Q: The target is a response regulator transcription factor from Actinomycetota: MDPHNPGGQRVLVIDDERLLALARLALSKNGLEVQTATSGLEGLSRLGDSEPDLVILDVVMPDVSGWEVLRRIRESSDIPVMLLSGRDSDVDKARGLDLGADDYLTKPFSFLEFEARVRALLRRSGAQAGRKP

The starting binder is this 68-residue minibinder: PESLEEEIEEYRRAIRELRSALRAKEIEIEERGEEDEDLEREAEILRANIEQFESYLSDLEREAREAQ

Modelled complex:
Amino acid sequence: MDPHNPGGQRVLVIDDERLLALARLALSKNGLEVQTATSGLEGLSRLGDSEPDLVILDVVMPDVSGWEVLRRIRESSDIPVMLLSGRDSDVDKARGLDLGADDYLTKPFSFLEFEARVRALLRRSGAQAGRKP
Amino acid sequence: PESLEEEIEEYRRAIRELRSALRAKEIEIEERGEEDEDLEREAEILRANIEQFESYLSDLEREAREAQ
């Protein structure tokens, strides 16, 4: 395979500072451009500044919940969203799917699984975006 | 990244954080005093993540030696 310019896909991670460092390391190794936000408001601001190919979003944040951020994203965009949750997940999982999340992962999670799910979402996003330029 | 050395230090810090999280989980398992399959599963996930990041670090350390 001779990719002339595969183009780095961009991922916005909205979560606390500890997870951001780990996610950045894991995703950057796979050639992704990673932007980070440590709060819901910062995340929404970054979404206004640039369009990522995927949003990874923690449901628990200090200012604006991930639920509210997802709701706002879905008012104007179909960008893939993966939710992260650290708790009893059945209720949260159903809520996330009802709000329009594309995938859901419970913390702590395997980074091998995390990377695979990120690739799957980006693959579907790229195929849909590239069908007719 | 700014340099390979900075990336190596970031991985070392990440591994320390994962080990700290594992230690905290192990303490939580002991404090429960009863079997909890979910807590044990979470600890195994943390162990697997540590191994994965250690493998990434080993690759980077090899790259640093080869670049010199």

Where do they meet?

A: All structures and binding changes here are computed predictions, not observations. The binder's first helix lays E10 and Y11 against target L25, and L18 against target L22. Its second helix runs E42, I45 and N49 along the target's P108–F111 stretch, while Q52, F53 and Y56 reach target L22, L25, K29, F111, L112 and E115.

Q: Should I expect E42I with I45F to leave binding intact, or change it?

A: Change it, much for the worse, by prediction. Binder E42 and I45 both rest on target P108, with I45 also touching F109. The mutant has no reliable placement. Phenylalanine may crowd this loop, but the replacements are not separated.

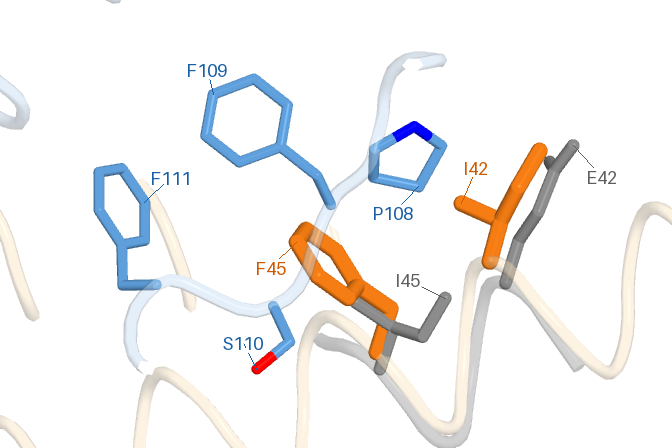
E42I and I45F overlaid on the earlier pose near target P108–F111, with old side chains gray, new ones orange and target residues blue. Throughout, dashed lines are the polar contacts of just the one model drawn; the description keeps to bonds found in a majority of the models.

Q: Is N49S with F53N expected to keep, gain or lose binding?

A: Likely to lose a great deal. Binder N49 hydrogen-bonds to the target backbone at F109 and F111, and F53 nestles among target L22, L25 and F111. The mutant cannot be docked with confidence. Serine may fall short, and asparagine offers little hydrophobic surface.

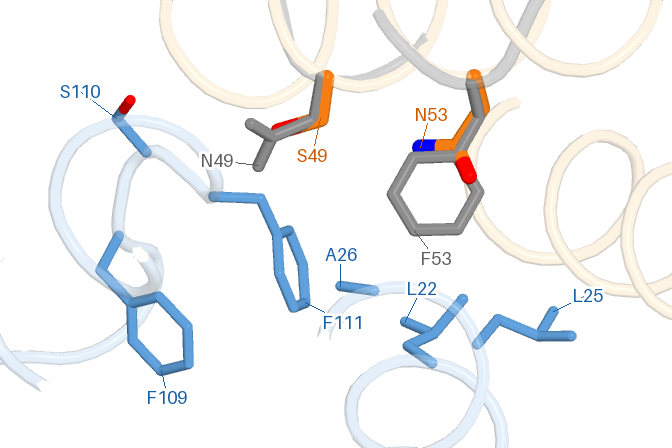
N49S and F53N overlaid on the earlier pose near target L22, L25, F109 and F111.

Q: Would E10R with E42R outcompete the running best?

A: No, it is predicted to lose. Binder R42 keeps the contact with target P108 and adds hydrogen bonds to the G86 and K107 backbone, but R10 only grazes target L25, where E10 sits firmly. Extra hydrogen bonds need not improve a design.

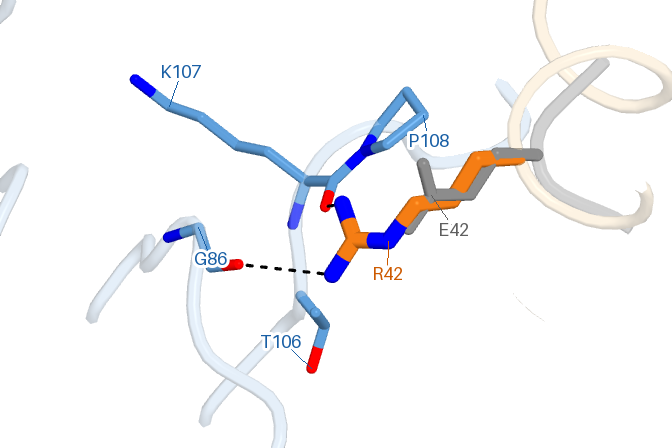
E42R near target G86, K107 and P108.

Q: Does N49Q leave binding unchanged?

A: No, predicted binding falls sharply, and the pose becomes uncertain. Glutamine keeps the amide but adds a carbon, which probably spoils its alignment with the target backbone at F109 and F111.

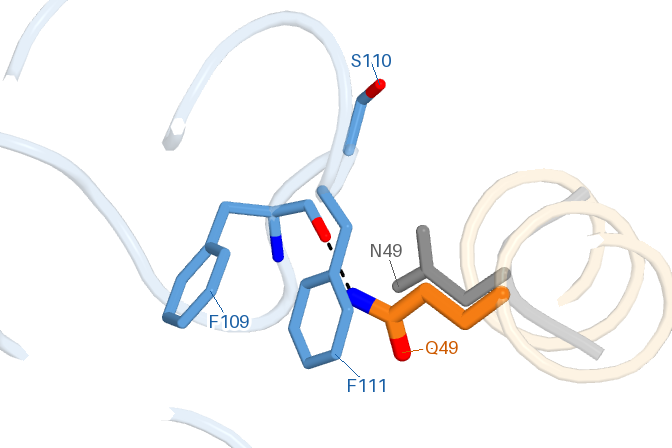
N49Q near target F109, S110 and F111.

Q: Would A14G be a gain or a loss?

A: Neither, in the model. Binder A14 brushes target L22 and L25, and glycine brushes only L22. Binder Y11 also loses its hydrogen bond to the L25 backbone, and F53 its L25 contact, so these appear dispensable here. The starting design remains the running best.

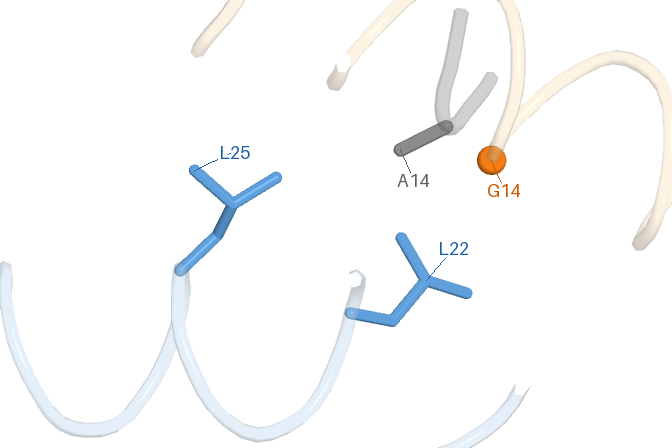
A14G near target L22 and L25.

Q: Should I expect E10M with Y11W to change binding?

A: Yes, for the worse, by prediction. Both new side chains still touch target L25, and binder E17 gains a salt bridge to target R18. Y11's hydrogen bond and F53's L25 contact disappear, but A14G tolerates those losses, so the contacts leave this drop unexplained.

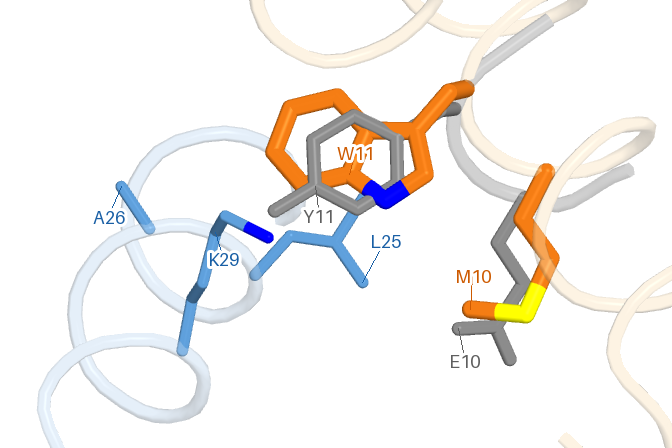
E10M and Y11W near target L25, A26 and K29.

Q: Is N49D with Y56L likely to keep, gain or lose binding?

A: A heavy loss is predicted, with no dependable pose. Aspartate cannot donate hydrogen bonds as N49's amide can. Leucine lacks the ring that binder Y56 lays against target K29 and the hydroxyl it offers E115. Either could be responsible.

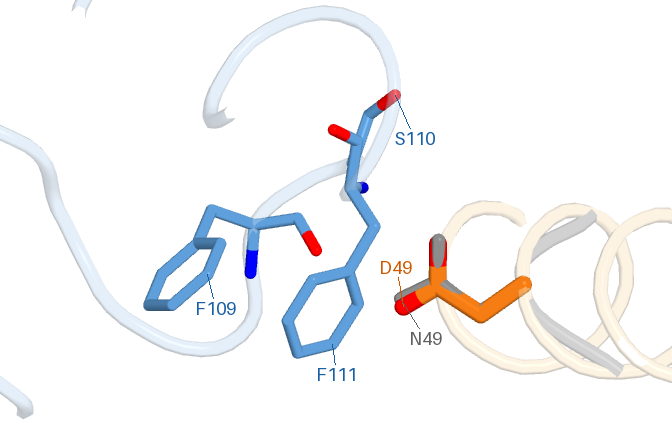
N49D overlaid on the earlier pose near target F109, S110 and F111.

Q: Would A14E with F53L outcompete the running best?

A: No, plausibly it would lose. Binder E14 skims target R18 as well as L22 and L25. L53 retains target F111 but loses L22 and L25, suggesting that leucine spans this patch less well than phenylalanine, though A14E may contribute.

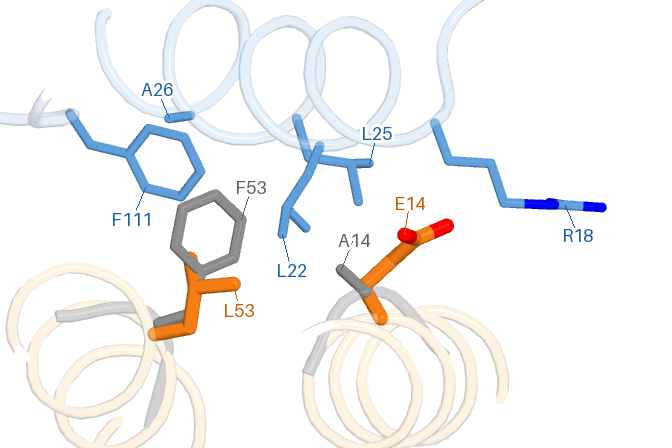
A14E and F53L near target R18, L22, L25 and F111.

Q: Does Q52H leave binding unchanged?

A: No, predicted binding rises greatly, and this becomes the running best. Binder Q52 touches target L112 and hydrogen-bonds to its backbone. Histidine instead lies against F111, L112 and E115, and hydrogen-bonds to E115. A polar ring seems suited to this half-hydrophobic, half-acidic spot. Binder F53 also picks up target A26, and Y56 settles against E115, while E10 and F53 ease away from target L25.

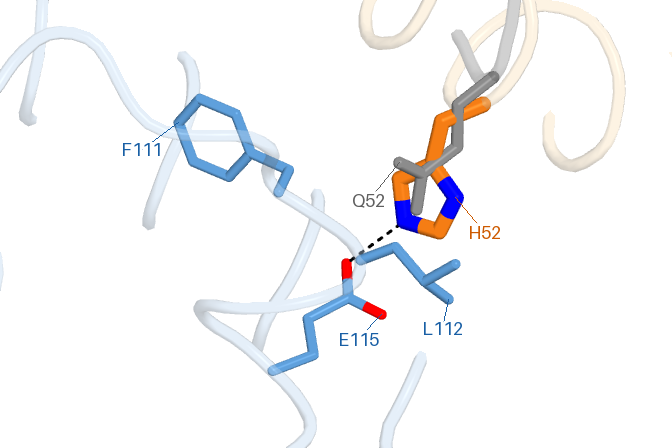
Q52H near target F111, L112 and E115.

Q: With H52 carried forward, would E17G be a gain or a loss?

A: Neither is predicted. Binder position 17 makes no lasting target contact with either residue, and the running best stands.

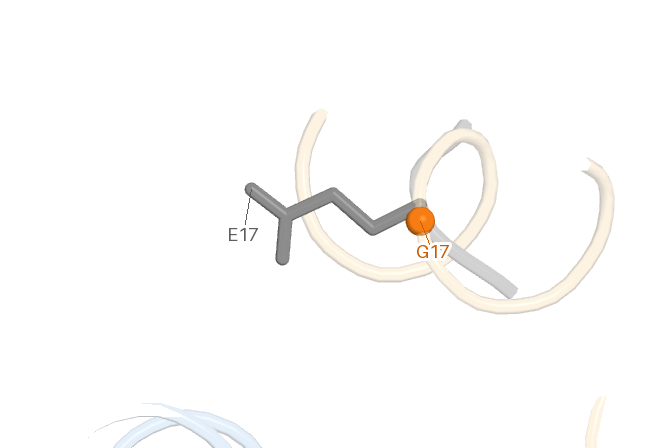
E17G, with no target residue close enough to draw.

Q: Should I expect E10H with L18Y to leave binding intact?

A: No, the model has it much worse. Binder H10 sits more firmly on target L25 than E10, and Y18 touches target L22 as L18 does, but binder E42 loses target P108. The larger tyrosine might shift the binder, though neither replacement is isolated.

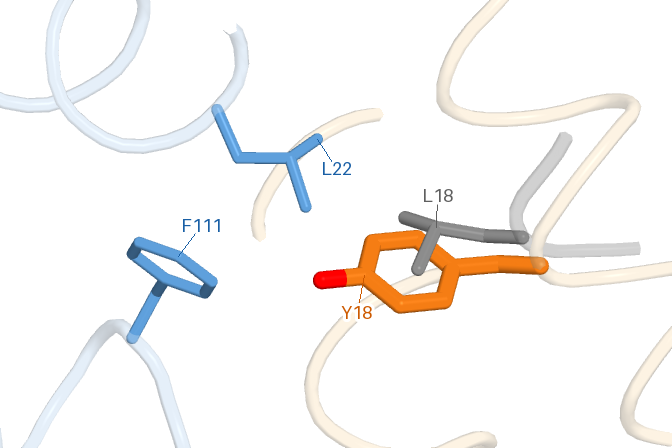
L18Y near target L22 and F111.

Q: Is E10D with L60Y expected to keep, gain or lose binding?

A: Likely to gain, making it the running best. Binder position 10 trades a faint touch on target L25 for a salt bridge with R24. Y60 leans against target K29, which L60 hardly reaches. Binder E7 and D59 also form salt bridges with R24 and K29, respectively. Matching these positive charges plausibly helps, but the credit belongs to the pair.

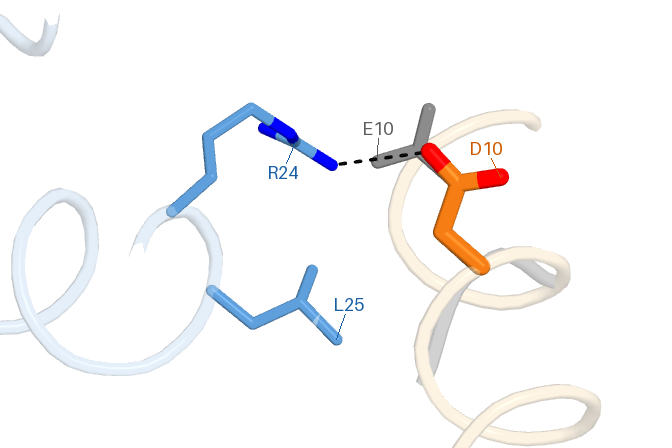
E10D near target R24 and L25.

Q: Would adding A21D outcompete this running best?

A: Plausibly not; they look evenly matched. Binder A21 has no steady partner, whereas aspartate forms a salt bridge with target R18. Water may compete for that pairing. The replacement is not kept.

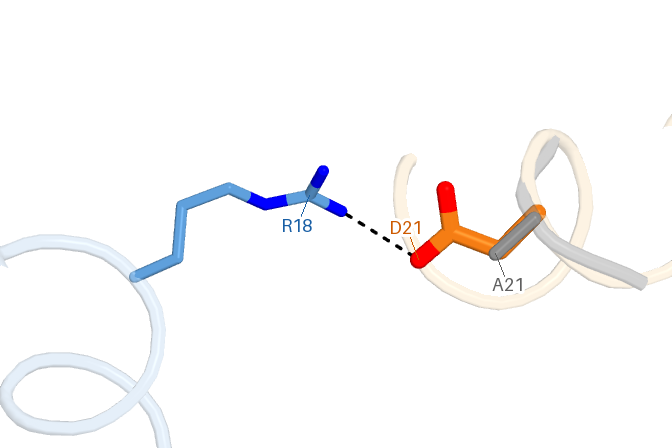
A21D near target R18.

Q: Does A14V leave binding unchanged?

A: Yes, about unchanged in the prediction, and it is not kept. Valine turns alanine's glancing contacts into close ones with target A21, L22 and L25, and binder D10 now touches L25. As with glycine, this position seems tolerant of small side chains.

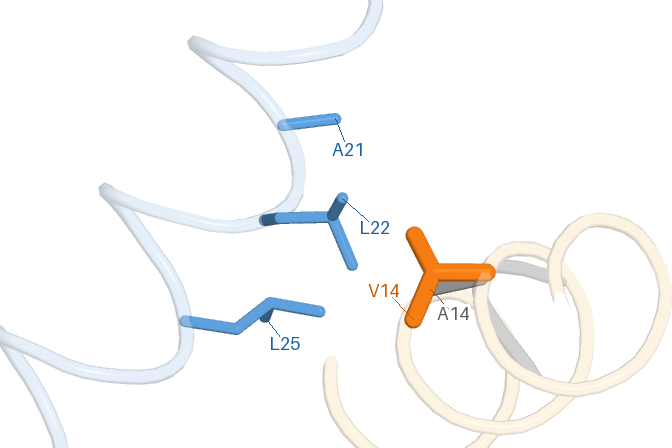
A14V near target A21, L22 and L25.

Q: Would A64L be a gain or a loss?

A: Neither, as modelled. Neither side chain steadily engages the target, so the running best keeps A64.

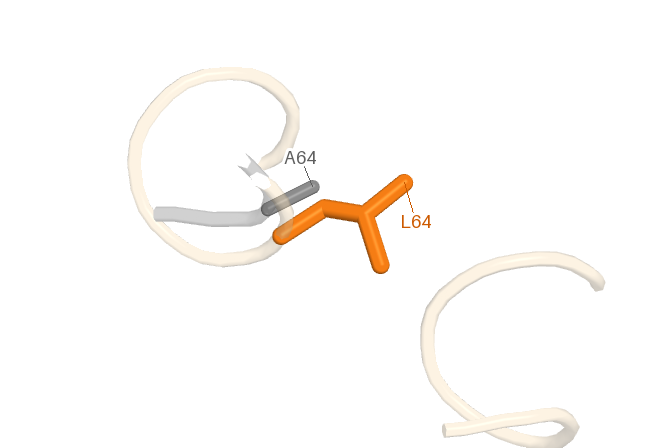
A64L, with no target residue close enough to draw.

Q: Should I expect A21D with Y56F to change binding?

A: Yes, much for the worse, by prediction. Binder D21 again pairs with target R18. F56 keeps target K29 and gains A26, but loses both the contact and the hydrogen bond with E115. The salt bridges from binder E7 and D10 to target R24 vanish too. Since A21D alone is neutral, the missing tyrosine hydroxyl is the likely cause.

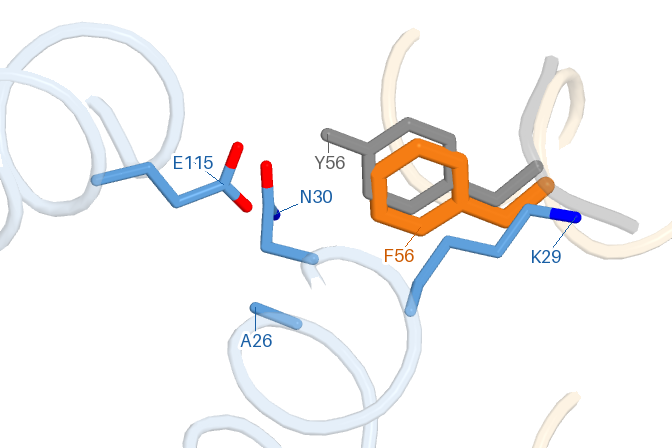
Y56F near target A26, K29, N30 and E115.

Q: Which design is best overall?

A: The one carrying E10D, Q52H and L60Y. It is predicted to bind far better than the start, with a confidently modelled interface.

Its sequence is: PESLEEEIEDYRRAIRELRSALRAKEIEIEERGEEDEDLEREAEILRANIEHFESYLSDYEREAREAQ

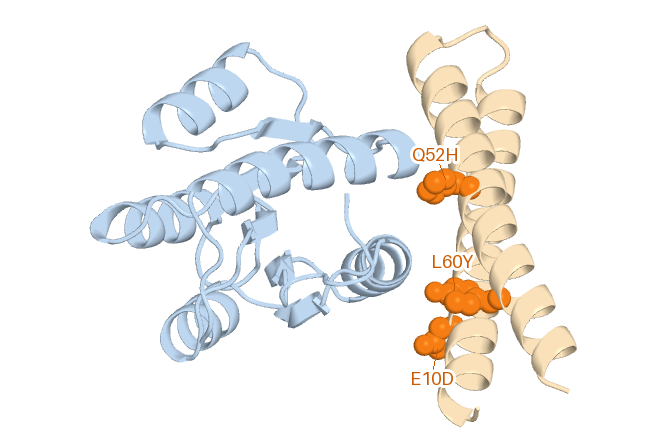
The final complex, with the target pale blue, the binder pale orange and the changed side chains as orange spheres.

Q: What does this target want from a binder?

A: The predictions favor a precisely fitted second helix: asparagine at 49 for the target backbone at F109 and F111, histidine at 52 and tyrosine at 56 for target E115, and probably phenylalanine at 53 for target L22, A26 and F111. At the edges, they favor acidic E7, D10 and D59 facing target R24 and K29, with Y60 alongside K29.

They argue against lengthening N49 or removing Y56's hydroxyl. Larger aromatics at binder 11, 18 and 45 also look risky, though each appears only in a double mutant. Glycine or valine at 14, a salt bridge from 21, and the replacements at 17 and 64 bring no predicted benefit.